# Binder mutations at the helical face of a Sinomonas NIPSNAP protein

A methionine, with its flexible hydrophobic side chain, lies between two arginines on a largely helical face of the target, a NIPSNAP domain-containing protein from Sinomonas. The binder is a 79-residue minibinder. All structures and binding changes described here are computational predictions, not experimental observations.

Target sequence: MYRLRAVCIVQYGKFREFAGLAKRISDVCEAKGWAKPRLLVPTAGANNEAVLEFEYPDLATLEAENRSQMTDPEFMGPYRESAAYIYPQTARTEIYEDAFDIA

Starting binder sequence: SRITAREMAERVKERFEEGNLEAAFSAGLLFKQLFENYFLGNEKALKVFDEFAEAVKKERDDVEEKLKAYIDILEELVS

Predicted starting complex, target first:
Amino acid sequence: MYRLRAVCIVQYGKFREFAGLAKRISDVCEAKGWAKPRLLVPTAGANNEAVLEFEYPDLATLEAENRSQMTDPEFMGPYRESAAYIYPQTARTEIYEDAFDIA
Amino acid sequence: SRITAREMAERVKERFEEGNLEAAFSAGLLFKQLFENYFLGNEKALKVFDEFAEAVKKERDDVEEKLKAYIDILEELVS
Repeated sequence: MYRLRAVCIVQYGKFREFAGLAKRISDVCEAKGWAKPRLLVPTAGANNEAVLEFEYPDLATLEAENRSQMTDPEFMGPYRESAAYIYPQTARTEIYEDAFDIA
Repeated sequence: SRITAREMAERVKERFEEGNLEAAFSAGLLFKQLFENYFLGNEKALKVFDEFAEAVKKERDDVEEKLKAYIDILEELVS
């Protein structure tokens, strides 16, 4: 299992607007049959941090869906609009692999 | 281990030089998402990316030309 995390700091007072764009992205992903992201915020941690997390069964699926997303105006529209509600220098993307089953 | 922007840019170029165009397209698009900070405030880089992404989506005849221009931008961004 692979996890892509788009992490940023949302501007003070702009979380509702940012969350609305995240919902639009989630709805597009659902309609297109892509991995649907989760929006995470810290209960304890950095103030105004937000994380969009996508789960994928393998890197090939991640690459294929990223290619579709980066070429889709319905995805890219709200994705680009979100820049107005974050501190852009804080934006980063990370890819994680689940190490092994410990359950 | 984490891939750096330089390593990813080299991977895009290598796939292109090997003639593996579909893999180069996918890696180039993934670079933008992984290393978006490198494009901040760079209107030229953002425009070159947008033209490359559109050329991939529409399967334009000039997609290789757009990819070459994009690879040049990636090399500038990571230099």

Each candidate carries one mutation and is compared with the parent sequence, the best design up to that point. The starting binder has no reliably modelled position on the target.

## The middle of binder helix 2

The first candidate, L34F, enlarges a helix 2 leucine whose contacts cannot yet be assigned. This binder should bind the target less avidly than the parent sequence. Its placement remains uncertain, so no contact explains the loss.

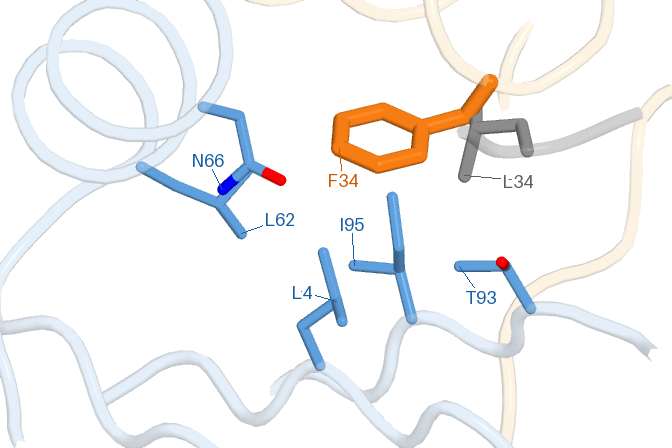
L34F near target Leu4, Leu62, Asn66, Thr93 and Ile95, with the old side chain gray, the new one orange and target residues blue. Here and below, any dashes link polar atoms that lie close in one sampled model; a bond that most other predictions lack is treated as absent in the text.

Q33Y replaces the adjacent glutamine, also without assignable partners. Introduced into the parent sequence, it produces a predicted loss in binding. The complex again stays unresolved, and the starting sequence is retained.

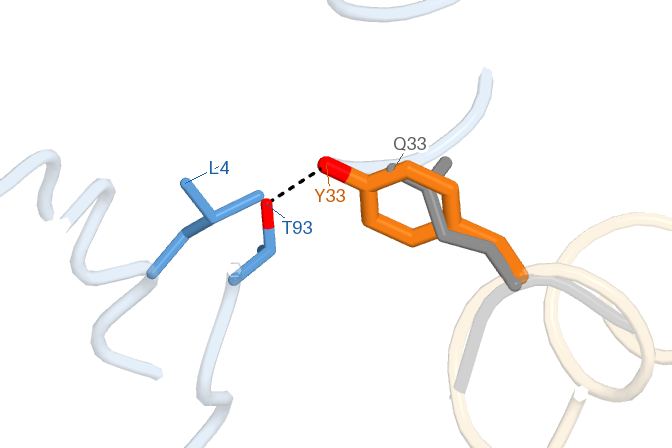
Q33Y near target Leu4 and Thr93, with the old binder laid onto the new pose.

## Binder helix 3

L46E puts an acid in place of a helix 3 leucine with no established contacts. It shifts predicted binding favorably. The binder now takes a defined position, with Glu46 forming a salt bridge to target Arg80, and this charge pairing probably helps fix its orientation. L46E is carried forward.

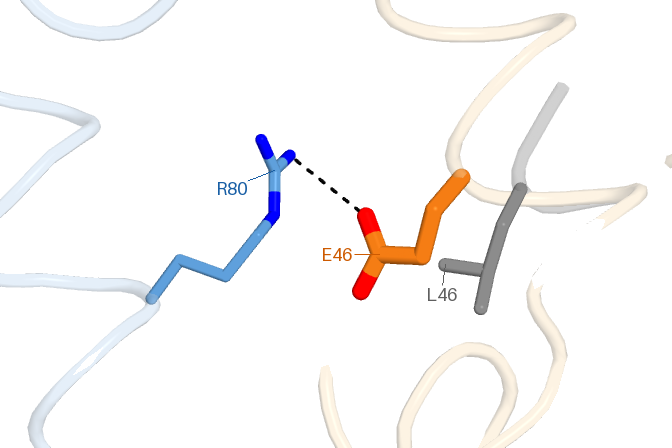
L46E with target Arg80.

V56N makes a polar residue of binder Val56, which grazes target Arg67. The effect is a large drop in predicted affinity, and the binder can no longer be placed reliably. So marginal a contact hardly accounts for this; the valine may instead support the binder's own fold.

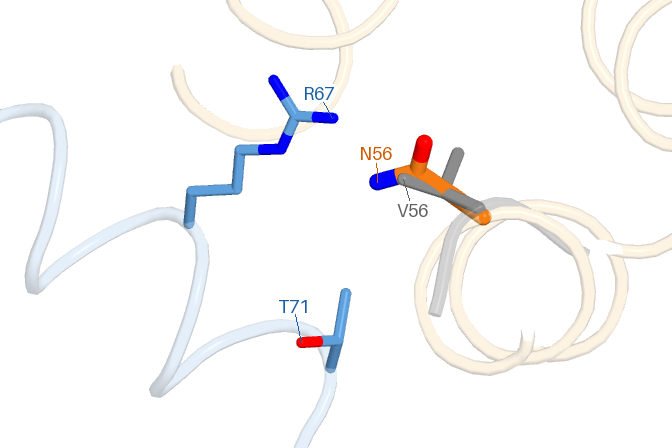
V56N near target Arg67 and Thr71, with the variant laid onto the earlier design's pose.

A53F enlarges binder Ala53, which rests against target Thr71. The candidate should bind less avidly than the parent sequence. Its docking becomes uncertain, perhaps because a phenyl ring cannot fit where a methyl group sat.

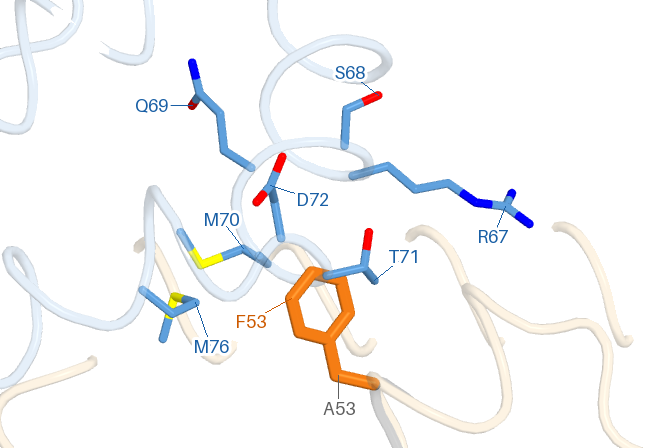
A53F near target Arg67, Met70, Thr71 and Met76, with the variant laid onto the earlier design's pose.

V56A shortens the binder valine at the edge of target Arg67. It produces a large predicted loss, again without a dependable pose. Since asparagine and alanine both fare badly, the position seems to need valine's hydrophobic bulk.

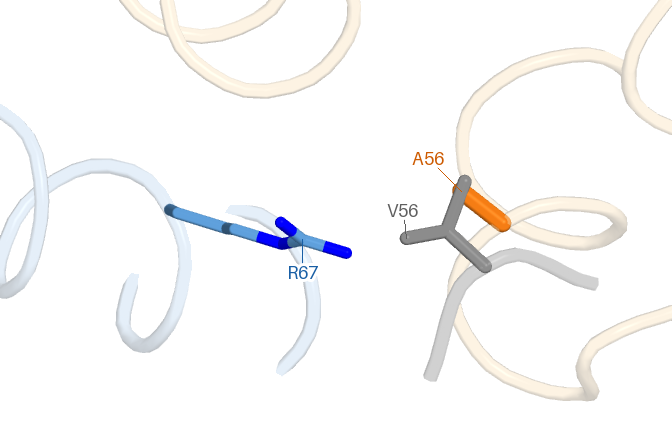
V56A with target Arg67.

A53P changes the binder alanine lying against target Thr71 to proline. Predicted binding shifts very unfavorably, and the arrangement of the complex is unclear. Proline lacks the amide hydrogen needed within a helix and probably distorts helix 3, whereas alanine is both compact and helix-favoring.

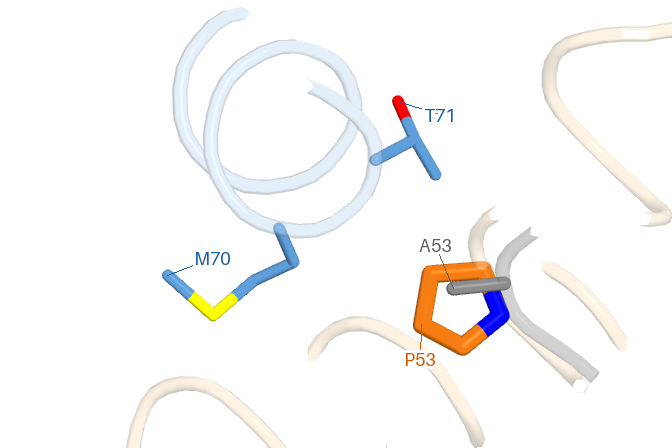
A53P near target Met70 and Thr71, with the variant laid onto the earlier design's pose.

## Contacts with target Asn66, Met70 and Arg80

L30Q alters binder Leu30, which lies against target Asn66 and makes a backbone hydrogen bond to it. The mutation sharply lowers predicted affinity and leaves no trustworthy docking. Glutamine retains the backbone groups, so the loss of a well-fitting nonpolar side chain is the likelier cause.

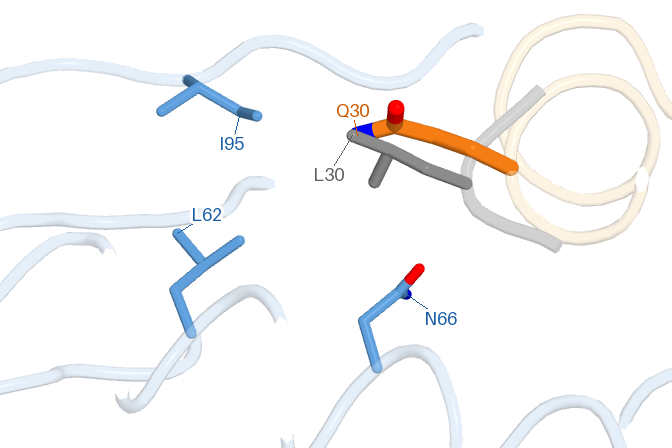
L30Q with target Leu62, Asn66 and Ile95.

K32Y replaces a binder lysine that touches target Met70 while holding its positive charge near target Arg80. This binder should bind more avidly than the parent sequence. Tyr32 contacts target Met70 and Met76 and hydrogen-bonds to Arg80, plausibly exchanging repulsion for attraction while giving the methionines an aromatic surface. Binder Glu22 gains a backbone hydrogen bond to target Arg67, and binder Glu36 a hydrogen bond to target Tyr79, although binder Ala53 leaves target Thr71. K32Y joins L46E in the parent sequence.

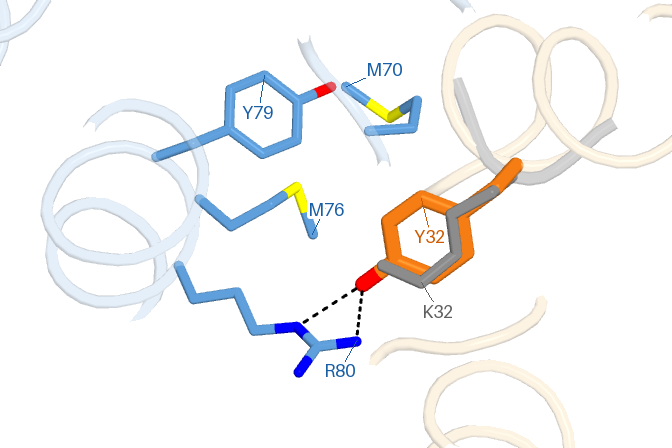
K32Y with target Met70, Met76, Tyr79 and Arg80.

F49L reduces a helix 3 phenylalanine that brushes target Met70, Met76 and Arg80. It produces a large loss in predicted binding. Leu49 has no persistent target contact, binder Tyr32 loses target Met76 and Arg80, and binder Leu29 loses target Thr71. New contacts from binder Arg15 and Ser26 to target Glu63 do not compensate. The phenylalanine ring may therefore act mainly by bracing other interface residues.

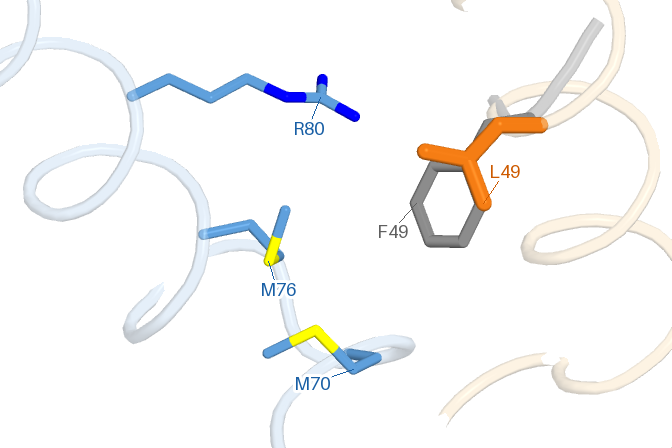
F49L with target Met70, Met76 and Arg80.

E46R reverses the charge of the binder glutamate paired with target Arg80. Computed binding shifts unfavorably. The salt bridge gives way to two nearby positive charges, supporting the inference that position 46 helps through charge complementarity.

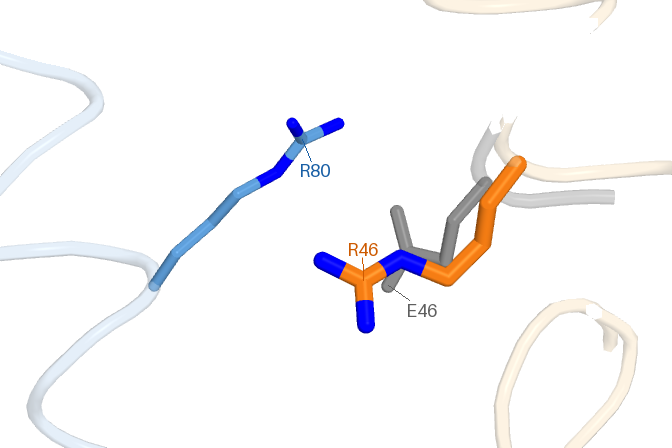
E46R with target Arg80.

L30Q is tested again in the parent sequence containing Tyr32, where binder Leu30 touches target Leu62 and Asn66 and keeps its backbone bond to the latter. Predicted affinity falls steeply, and the binder's position becomes indeterminate. The tyrosine evidently does not offset a polar residue here.

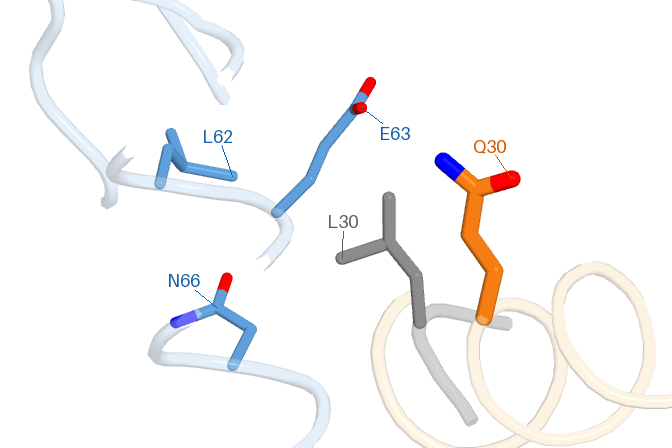
L30Q with target Leu62, Glu63 and Asn66.

L30V substitutes a smaller hydrophobic residue for the same leucine beside target Leu62 and Asn66. The candidate should bind far less avidly than the parent sequence, and it too lacks a settled pose. Hydrophobicity alone seems insufficient, since valine has less reach and is less suited to a helix.

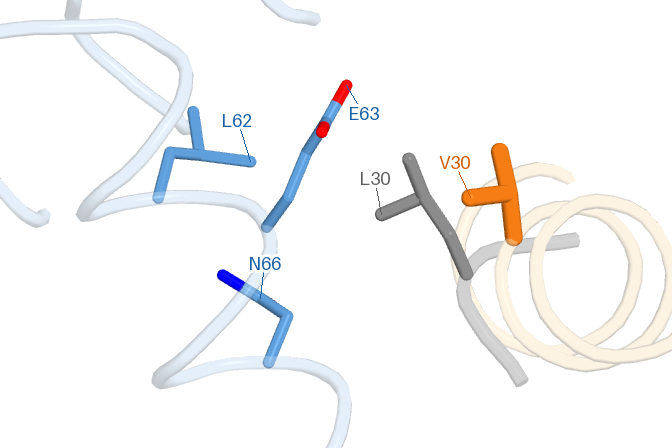
L30V with target Leu62, Glu63 and Asn66.

## Helix 2 against the target's helices and strands

Q33R lengthens binder Gln33, which contacts target Leu4, Asn66 and Met70, hydrogen-bonds to Asn66 and makes a backbone hydrogen bond to target Thr93. The mutation produces a large gain in predicted binding. Arg33 preserves these interactions, reaches target Phe75 and Tyr79, and adds a hydrogen bond to target Gln69. Its long, flexible chain probably fills the space better, with a guanidinium group suited to both aromatic rings and amide oxygens. The rigid tyrosine tried earlier offers a different shape, though that test used another parent sequence. Meanwhile, the backbone bond to target Asn66 passes from binder Leu30 to Leu29, and Leu30 loses its close contact with that asparagine. Q33R is carried forward.

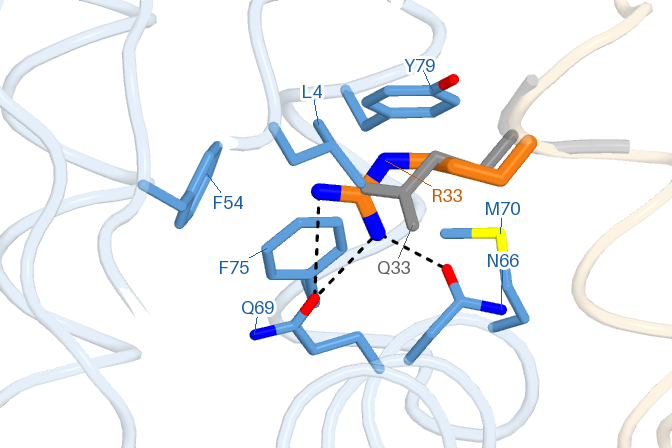
Q33R with target Leu4, Phe54, Asn66, Gln69, Met70, Phe75 and Tyr79.

L21R places a charge early in helix 2, where the leucine has no lasting target contact. It leaves predicted binding about where it was. Arg21 also stays clear of the target, which probably explains the tolerance, although binder Leu34 loses contact with target Thr93. The parent sequence keeps its leucine.

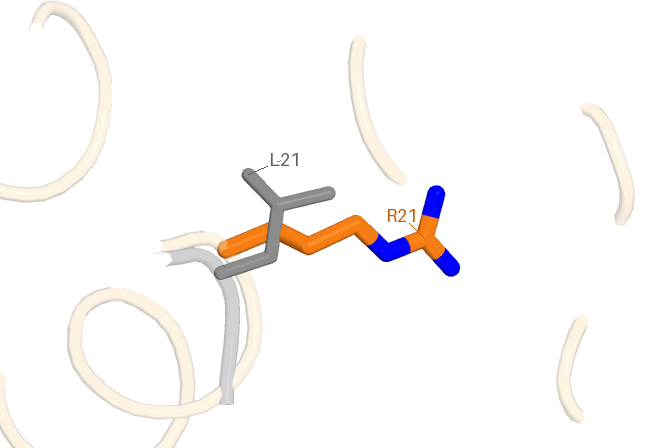
L21R, with no target residue close enough to be drawn.

L30Y enlarges binder Leu30, which now only skims target Leu62, Glu63 and Asn66. It greatly lowers predicted affinity. Tyr30 does settle against target Leu62 and Ile95, and binder Tyr32, Glu36 and Glu46 gain contacts with target Tyr79, Ala91 and Arg80, respectively. However, binder Phe25 leaves target Arg67, binder Leu29 loses its bond to target Asn66, and binder Arg33 leaves target Phe75. The ring probably displaces helix 2. Together with glutamine and valine, this suggests a need for leucine's particular size and shape.

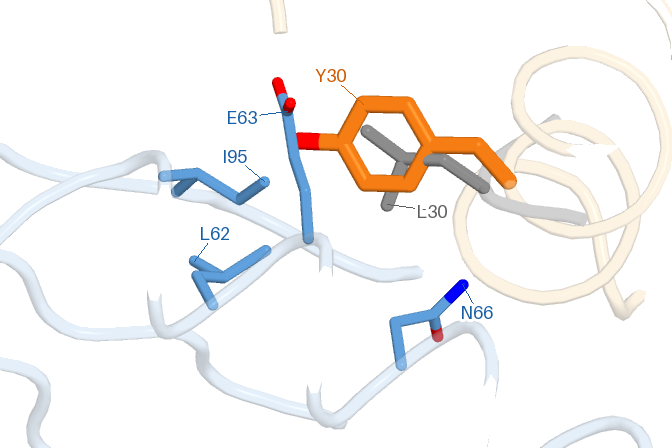
L30Y with target Leu62, Glu63, Asn66 and Ile95.

E22R reverses the charge of binder Glu22, which holds target Arg67 through a salt bridge and a backbone hydrogen bond. This binder should bind less avidly than the parent sequence. Arg22 makes only glancing contact with Arg67, as expected when attraction is replaced by like charges.

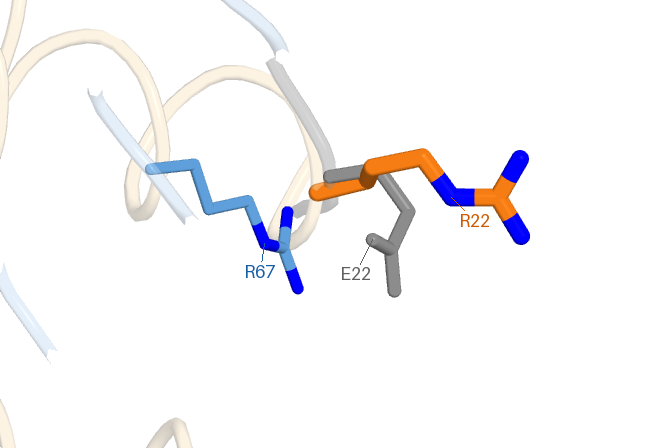
E22R with target Arg67.

L29W adds bulk to binder Leu29, which lies against target Arg67, Met70 and Thr71 and makes the backbone bond to target Asn66. It produces a large predicted loss. Trp29 touches target Asn66, Arg67 and Met70 but lacks that bond and the Thr71 contact. Binder Phe25 loses target Arg67, and binder Arg33 loses target Gln69 and Phe75. Although binder Glu36 gains target Ala91 and Thr93, and binder Asn37 gains target Gln89, the indole probably pushes the central residues out of their favored fit.

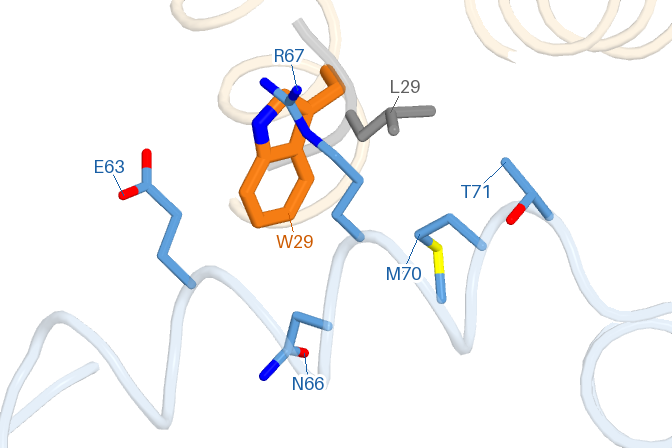
L29W with target Glu63, Asn66, Arg67, Met70 and Thr71.

## What the target asks of a binder

The best design combines L46E, K32Y and Q33R. It is predicted to bind far better than the starting sequence, with a confidently modelled interface.

Final binder sequence: SRITAREMAERVKERFEEGNLEAAFSAGLLFYRLFENYFLGNEKAEKVFDEFAEAVKKERDDVEEKLKAYIDILEELVS

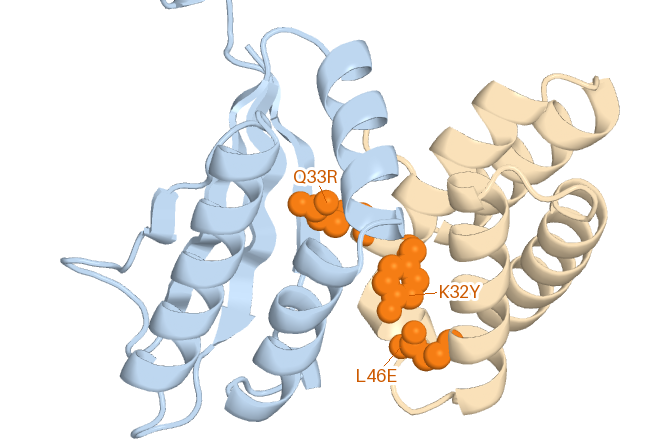
The whole final complex, with the target pale blue, the binder pale orange and the side chains that differ from the start shown as orange spheres.

The predictions favor an interface carried mainly by binder helix 2. At its center, position 33 is best served by arginine, which reaches target Met70, Phe75 and Tyr79 while hydrogen-bonding to Asn66 and Gln69. Position 32 suits tyrosine, with its ring against target Met76 and a hydrogen bond to Arg80. The flanking target arginines call for acids: binder Glu22 for Arg67, and binder Glu46 and Asp50 for Arg80. Binder Leu34 covers target Thr93 and Ile95, while binder Phe25, Ser26, Glu36, Asn37, Leu40 and Lys57 add contacts whose importance is untested.

The predictions also favor keeping leucine at binder positions 29 and 30, and retaining Phe49, Ala53 and Val56 in helix 3 despite their limited contact with the target. They disfavor positive charge facing target Arg67 or Arg80, proline within helix 3, and large rings at binder positions 29, 30 or 53, where fit appears to matter more than added bulk.